The target was the DUF3293 domain-containing protein from Acidithiobacillus.

Target sequence: MPKQRRPLLAMSLQEKPVSVSASYVAIWSNGRFRIKHPSLYSLFFDRLDRAYRESHYWIPGRYDFRIGGPAYGVLGVIITAWNPRSVPLSPWKNHLRQHQLIRTLRRAGYSYWRARCGRDDWWEESVLVHDMGMSAAYALAQQFAQQAFVYLDKRRVWLVYTHQQ

Starting minibinder sequence: MSEKDLSPESRELLKSIRKGLAEFLKEGKGDKEPIAILVPVPKEDAELLVKLLEDFQKKKGKKVVKFEIFD

A model of the two together, with the target as the first chain:
Amino acid sequence: MPKQRRPLLAMSLQEKPVSVSASYVAIWSNGRFRIKHPSLYSLFFDRLDRAYRESHYWIPGRYDFRIGGPAYGVLGVIITAWNPRSVPLSPWKNHLRQHQLIRTLRRAGYSYWRARCGRDDWWEESVLVHDMGMSAAYALAQQFAQQAFVYLDKRRVWLVYTHQQ
Amino acid sequence: MSEKDLSPESRELLKSIRKGLAEFLKEGKGDKEPIAILVPVPKEDAELLVKLLEDFQKKKGKKVVKFEIFD
């Protein structure tokens, strides 16, 4: 049984309240489809989707994950705090946000590895969080205004969209 | 049990997801990459919503999309 819910306490929780009475429906497909809903509609299936699919998700000295590729038996979530809502921030602000993400993970008791995501001559800091479930990952993505995260189900690397409002 | 038993918000969500699903199933092929979409749903509506979506896909003779509830 997973440990009790730990408070994901941060400045972001006060600014972006999360419903505690919600369940999450995961729609698993082997392809993309659009959902045109006021709360879920976005442009992420265009440029953002291409950026995620073309990226490498590196765990230095261990793994090079790709969307659709093998997860090599790893269970967890790759997520970043950089560039909320896919809006570029200064390097200083991005590093501060990533530090806040790491602190949040430590307070909640998660194990993690450093990660990087990107390709060629650009990349973002990221983190692979071991054994994180979908509900916790969704809440964390909302706290840091991330429109997607990567889920590793031991076998495959999935791209998961959170559909921010 | 029918969609009128859903909250108004969940009925609109069901409508939107069914439209996307219908288009996806008609095309037959996506980009063939594993993609998931997480949708927050009021706890009391989640099971019925999933059942209605599964029924819709079944009526189309398909089982290509999986729906799963998380708390």

None of these binders was made or tested, so every structure and binding effect is a computed prediction.

## Trial 1: I17M/K66A

We begin with I17M/K66A. The binder's helical Ile17 rested against target Ile27 and Ile35, while its strand residue Lys66 lay on target Trp28 and paired with its backbone. Relative to the starting design, the changes were predicted to strongly disfavor complex formation. The variant could not be placed reliably on the target. Flexible methionine may have fitted poorly, or alanine left the tryptophan uncovered.

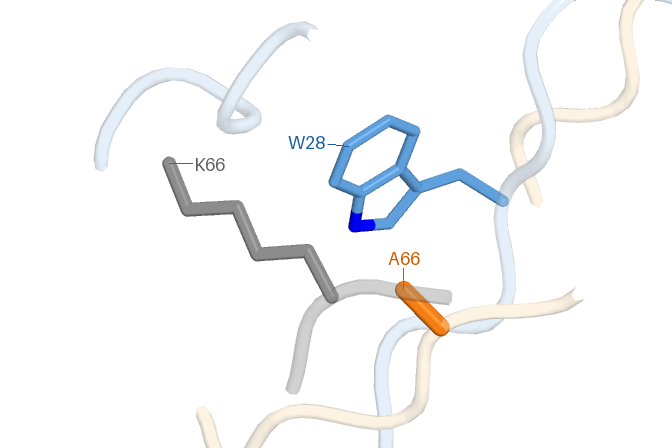
K66A beside target Trp28, with the old side chain gray, the new one orange and target residues blue. These views use one predicted model apiece and draw its polar contacts as dashes; the text counts only contacts that most of the models share.

## Trial 2: E12Y/L38Y

Binder Glu12 only grazed target His37, but Leu38, on the first strand, sat among target Ala26, Met134, Tyr138, Phe149 and Val160. E12Y/L38Y rendered the binder far less potent in the prediction. No dependable complex emerged. I suspect tyrosine was too bulky and polar for the hydrophobic pocket around position 38.

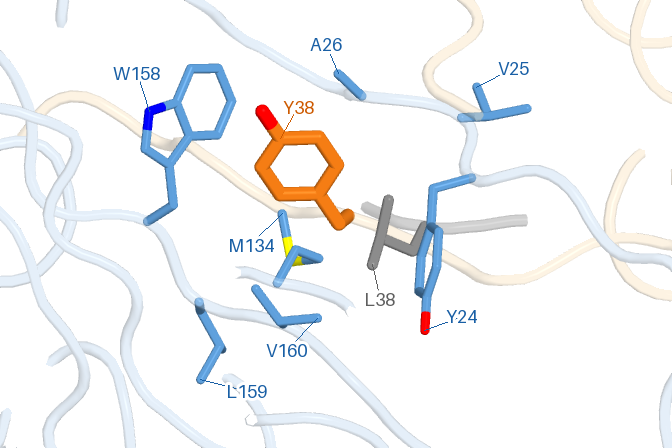
L38Y near target Ala26, Met134 and Val160.

## Trial 3: K32R/I35V

The binder's loop residue Lys32 made a backbone hydrogen bond to target Asn30. Its Ile35, opening the first strand, bonded to target Ser29 and touched Arg32 and Tyr161. Upon K32R/I35V, the modelled complex formed about as readily, and the starting design remained the running best. Arg32 of the binder merely brushed target Asn30, while Val35 kept the backbone pairing with Ser29 and the Tyr161 contact. Apparently isoleucine's extra carbon was dispensable.

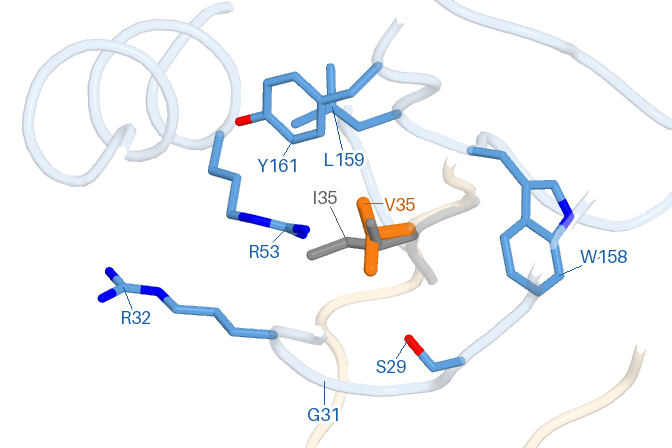
I35V with target Ser29, Arg32 and Tyr161.

## Trial 4: A36K/L38I

Binder Ala36 touched target Trp28 and Val160 and paired with the backbone of Leu159 and Tyr161, while Leu38 filled the neighboring pocket. If the binder underwent A36K/L38I, its complex was expected to form much less readily. Its position on the target became uncertain. Burying a long, charged lysine was the likelier problem, though isoleucine's different branching may have contributed.

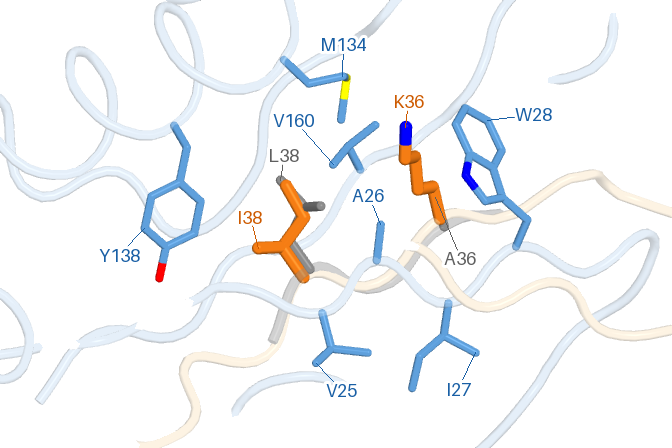
L38I and A36K near target Trp28, Met134 and Val160.

## Trial 5: E68P/F70I

On the binder's second strand, Glu68 hydrogen-bonded to target Trp28 and the backbone of Ala26. Phe70 paired with target Tyr24 and covered Ala26, Trp28 and Met134. Predicted affinity following E68P/F70I turned out far lower, with no trustworthy binding arrangement. Proline lacks an amide hydrogen and probably disrupted the strand pairing, while isoleucine offered less surface than the ring.

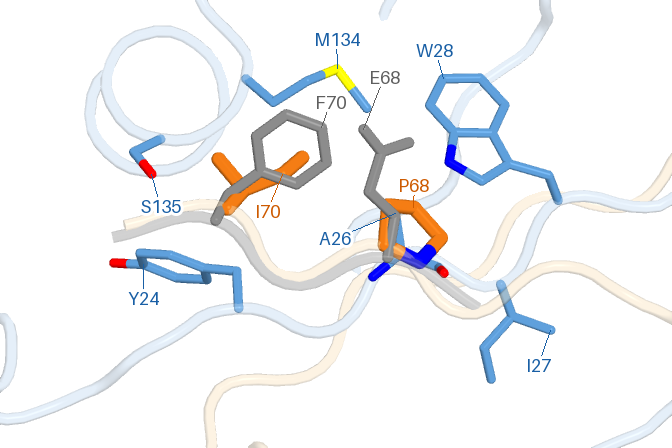
F70I and E68P near target Ala26, Trp28 and Met134, with the variant laid onto the earlier design's pose.

## Trial 6: D31S/K66R

Binder Asp31, in a loop, skimmed target Gly31 and Arg32, and Lys66 lay along target Trp28. Applied to this binder, D31S/K66R was predicted to be roughly neutral and was not kept. Ser31 stayed peripheral, and Arg66 preserved both the backbone bond and the tryptophan contact. Either long side chain could apparently cover that ring.

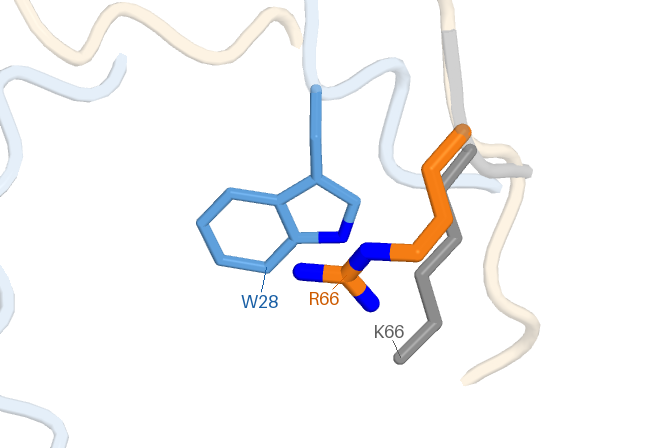
K66R beside target Trp28.

## Trial 7: L38A/V41I

Binder Leu38 occupied the hydrophobic pocket, and Val41, just beyond the strand, touched target Val25 and paired with Ser23. Relative to the running best, L38A/V41I seemed to disfavor complex formation in the model. The binder shifted. Of the pocket residues, Ala38 touched only Val160, and Ile41 made no lasting contact. An underfilled pocket could explain the slip, though neither change was tried alone.

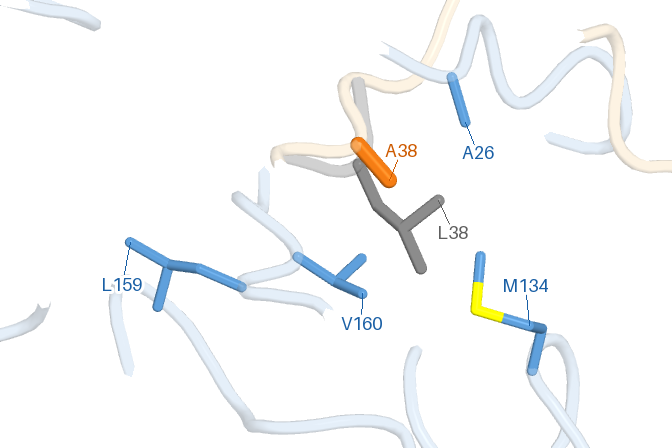
L38A near target Ala26, Met134 and Val160, with the old binder laid onto the new pose.

## Trial 8: S16T/I17L

On the binder's first helix, Ser16 touched target His37 and hydrogen-bonded to the backbone of Lys36, while Ile17 met target Ile27 and Ile35. S16T/I17L rendered the binder much less potent, by prediction. Thr16 lost its hold, Leu17 traded target Ile35 for Phe45, and binder Leu13 left His37. With methionine also having fared poorly at 17, I infer that this helix may depend on exact side-chain shape.

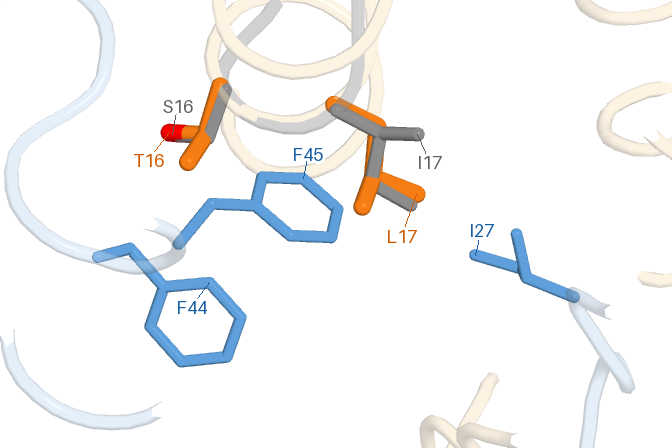
I17L and S16T with target Ile27, Phe44 and Phe45, the old binder laid onto the new pose.

## Trial 9: P34G/A36V

Binder Pro34, just before the first strand, touched target Gly68, Arg156 and Trp158, and Ala36 faced target Trp28 and Val160. Upon P34G/A36V, the complex was computed to form more readily, making this the running best. Gly34 gave up proline's contacts but kept the backbone bond to target Leu159. Val36 additionally reached target Ala26 and Trp158. Valine suits strands and probably filled spare room, while glycine may have eased the loop.

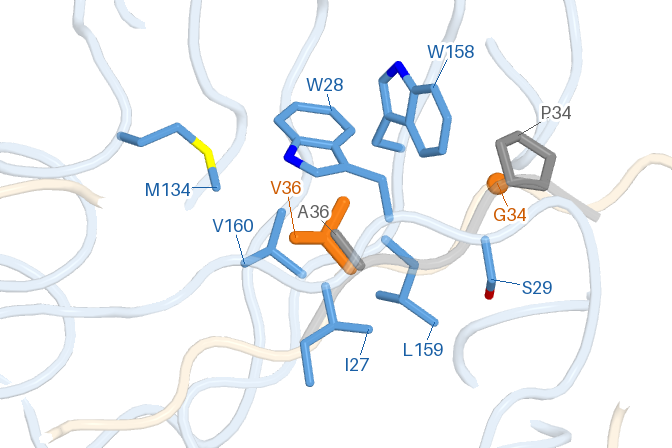
A36V and P34G near target Trp28, Trp158 and Val160.

## Trial 10: F24Y/I35T

The binder's helical Phe24 lay against target Ser29, Gly31, Arg32 and Phe33, and its Ile35 now touched target Arg53, Leu159 and Tyr161. If the binder underwent F24Y/I35T, its complex was predicted to form more readily, so both changes were carried forward. Binder Tyr24 kept the ring contacts and added a hydrogen bond to the backbone of target Gly31. Thr35 bonded to that backbone too, and to Arg53. Since similarly shaped valine had brought no gain at 35, the new hydroxyls plausibly helped by satisfying this polar patch.

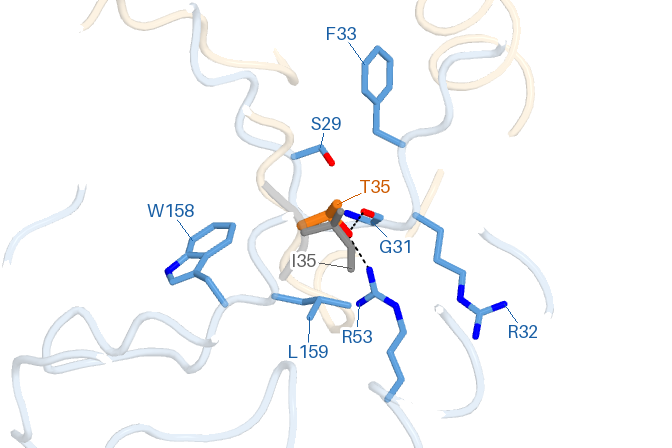
I35T with target Ser29, Gly31 and Arg53.

## Trial 11: G34P/V36K

Binder Gly34 paired with target Leu159, and Val36 nestled among target Ala26, Trp28, Trp158 and Val160. Computed affinity following G34P/V36K turned out far lower. The model found no convincing placement. Proline had been accommodated in the starting design, whereas both variants with Lys36 lost their footing, so buried charge was the likely cause.

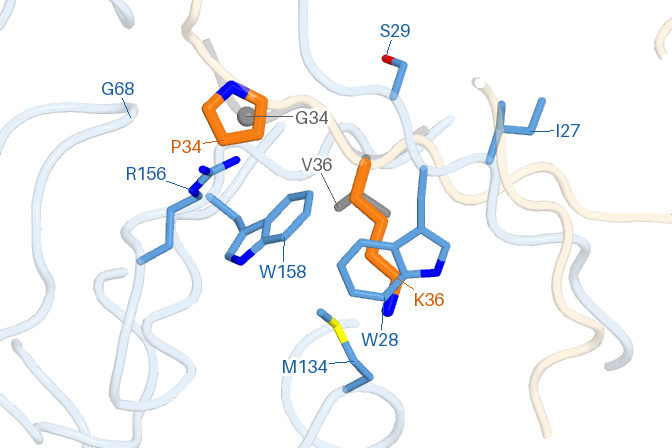
V36K and G34P near target Trp28, Arg156 and Trp158.

## Trial 12: L13A/E33K

The binder's helical Leu13 leaned on target His37, and its loop residue Glu33 formed a salt bridge with target Arg53. Applied to this binder, L13A/E33K was predicted to be highly detrimental. Ala13 no longer held the target, and binder Ser16 lost its bond to target Lys36. Lys33 bonded to Arg53 only through its backbone. Replacing attraction with like charges probably hurt, as may loosening the helix.

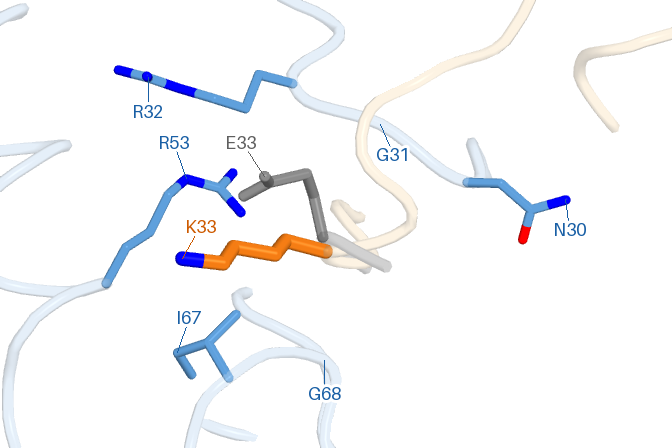
E33K near target Asn30, Arg32 and Arg53.

## Trial 13: K32N/L38M

Binder Lys32 only brushed target Asn30, Ile67 and Gly68, while Leu38 sat in its pocket. Relative to the running best, K32N/L38M seemed to leave predicted complex formation about unaffected, and it was set aside. Asn32 remained marginal. Met38 lost target Tyr24 and Phe149 but retained Ala26, Met134, Tyr138 and Val160. A flexible hydrophobic chain near leucine's size could apparently serve.

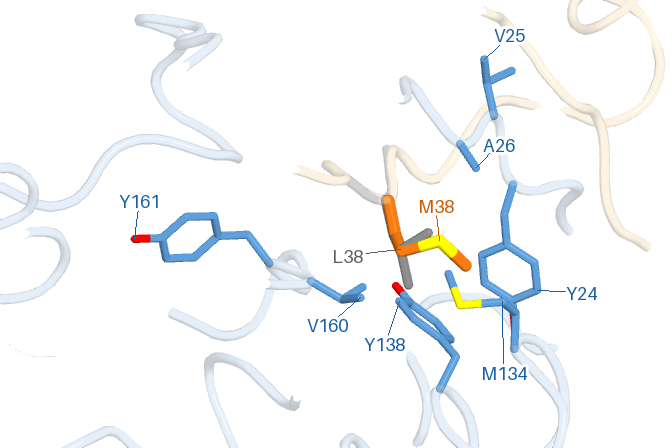
L38M among target Ala26, Met134, Tyr138 and Val160.

## Trial 14: P40R/F67K

Binder Pro40, ending the first strand, touched target His163, and Phe67, on the second, covered target Val25 and Ile27. P40R/F67K rendered the binder far less potent in the model, and no reliable complex was obtained. Lysine probably covered that hydrophobic patch poorly, and losing proline may have loosened the strand's end.

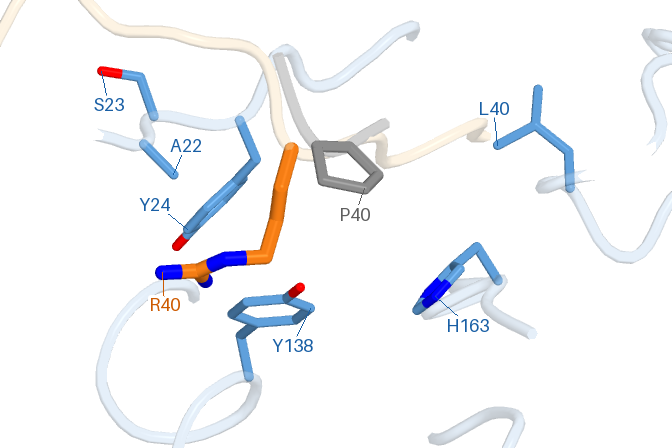
P40R near target Tyr24, Tyr138 and His163, with the variant laid onto the earlier design's pose.

## Trial 15: V36A/I37V

Binder Val36 filled the space by target Trp28 and Trp158. Binder Ile37 pointed the other way, toward target Phe33 and Ile35, and paired with Ile27. Upon V36A/I37V, the predicted complex formed much less readily. Both residues kept their backbone bonds, but Ala36 lost target Ala26 and Trp158, and Val37 lost its side-chain contacts. Trimming adjacent residues may have left the strand too loosely packed.

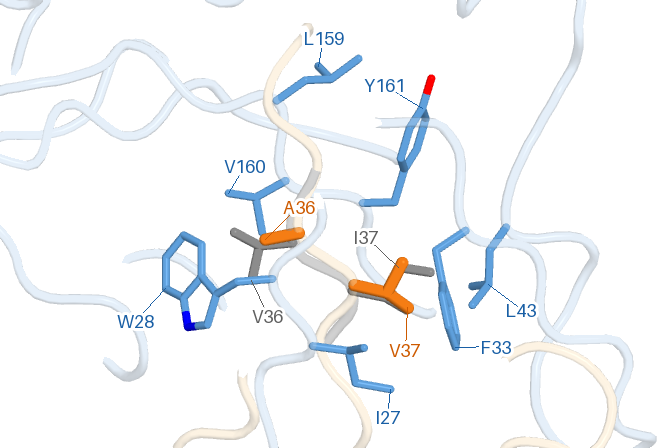
V36A and I37V near target Ile27, Trp28, Phe33 and Val160.

## Trial 16: V36A/E68K

Binder Val36 sat against target Trp28 and its neighbors, and Glu68 hydrogen-bonded to the same tryptophan. If the binder underwent V36A/E68K, its complex was expected to form far less readily. Ala36 kept its backbone bonds but otherwise touched only Trp28, and Lys68 could not accept that ring's hydrogen bond. Both returns to alanine also cost the contact between binder Phe67 and target Val25, suggesting that valine helped seat the neighboring strand.

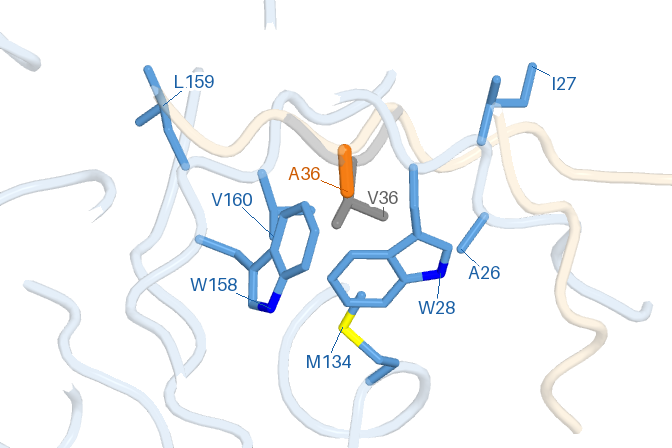
V36A near target Ala26, Trp28, Trp158 and Val160.

## Trial 17: A22L/I37V

The binder's helical Ala22 had no persistent target contact, while Ile37 touched target Phe33 and Ile35. Predicted affinity following A22L/I37V turned out higher, and this became the running best. Leu22 stayed clear of the target, and Val37, now beside Val36, kept isoleucine's contacts. Binder Ser16 gained a hydrogen bond to target His37, and Val65 reached target Ile27. The changed residues' own contacts did not explain the gain, though a subtle repacking might.

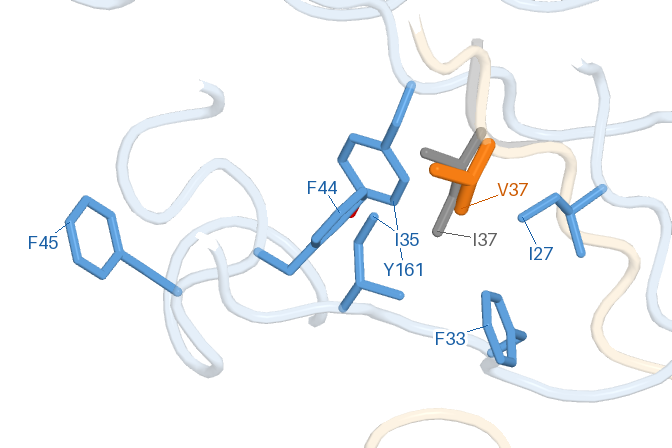
I37V near target Ile27, Phe33 and Ile35.

## What this target wants

That last variant was the overall best, predicted to bind far better than the start through a confidently modelled interface. It carried A22L/F24Y/P34G/I35T/A36V/I37V.

Final sequence: MSEKDLSPESRELLKSIRKGLLEYLKEGKGDKEGTVVLVPVPKEDAELLVKLLEDFQKKKGKKVVKFEIFD

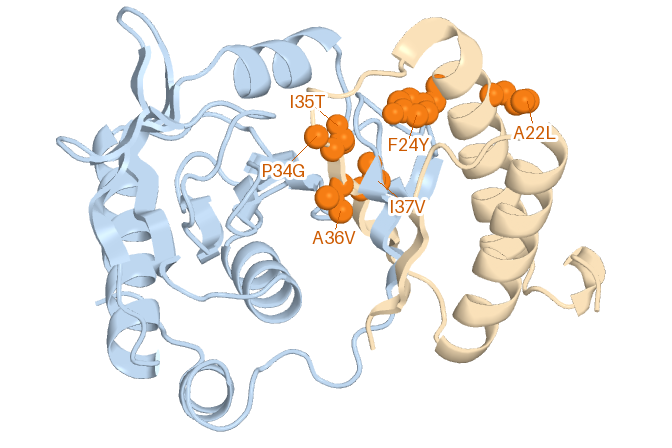
The final complex, target pale blue and binder pale orange, with side chains that differ from the start as orange spheres.

The predictions favored a binder that shares backbone hydrogen bonds with the target's strands, through binder residues 34 to 39 and through 66, 68 and 70. On that framework they favored hydrophobic side chains of fitting size: valine at 36 by target Trp28 and Trp158, leucine or methionine at 38 by Met134 and Tyr138, and valine or isoleucine at 37. The best design also kept phenylalanines at 67 and 70, and Leu13, Ser16 and Ile17 on its helix.

Around the target's Gly31 and Arg53, the predictions favored polar partners, namely binder Tyr24, Thr35 and Glu33, with glycine at 34. Binder Glu68 supplied an acceptor for target Trp28, while binder positions 31 and 32 tolerated the swaps tried.

Because changes came in pairs, individual effects remained inferences. Still, the predictions argued against lysine at 36 or 67, alanine in place of Val36, a much larger or smaller residue at 38, proline at 68, reshaping 16 and 17, and reversing the charge at 33 or 68.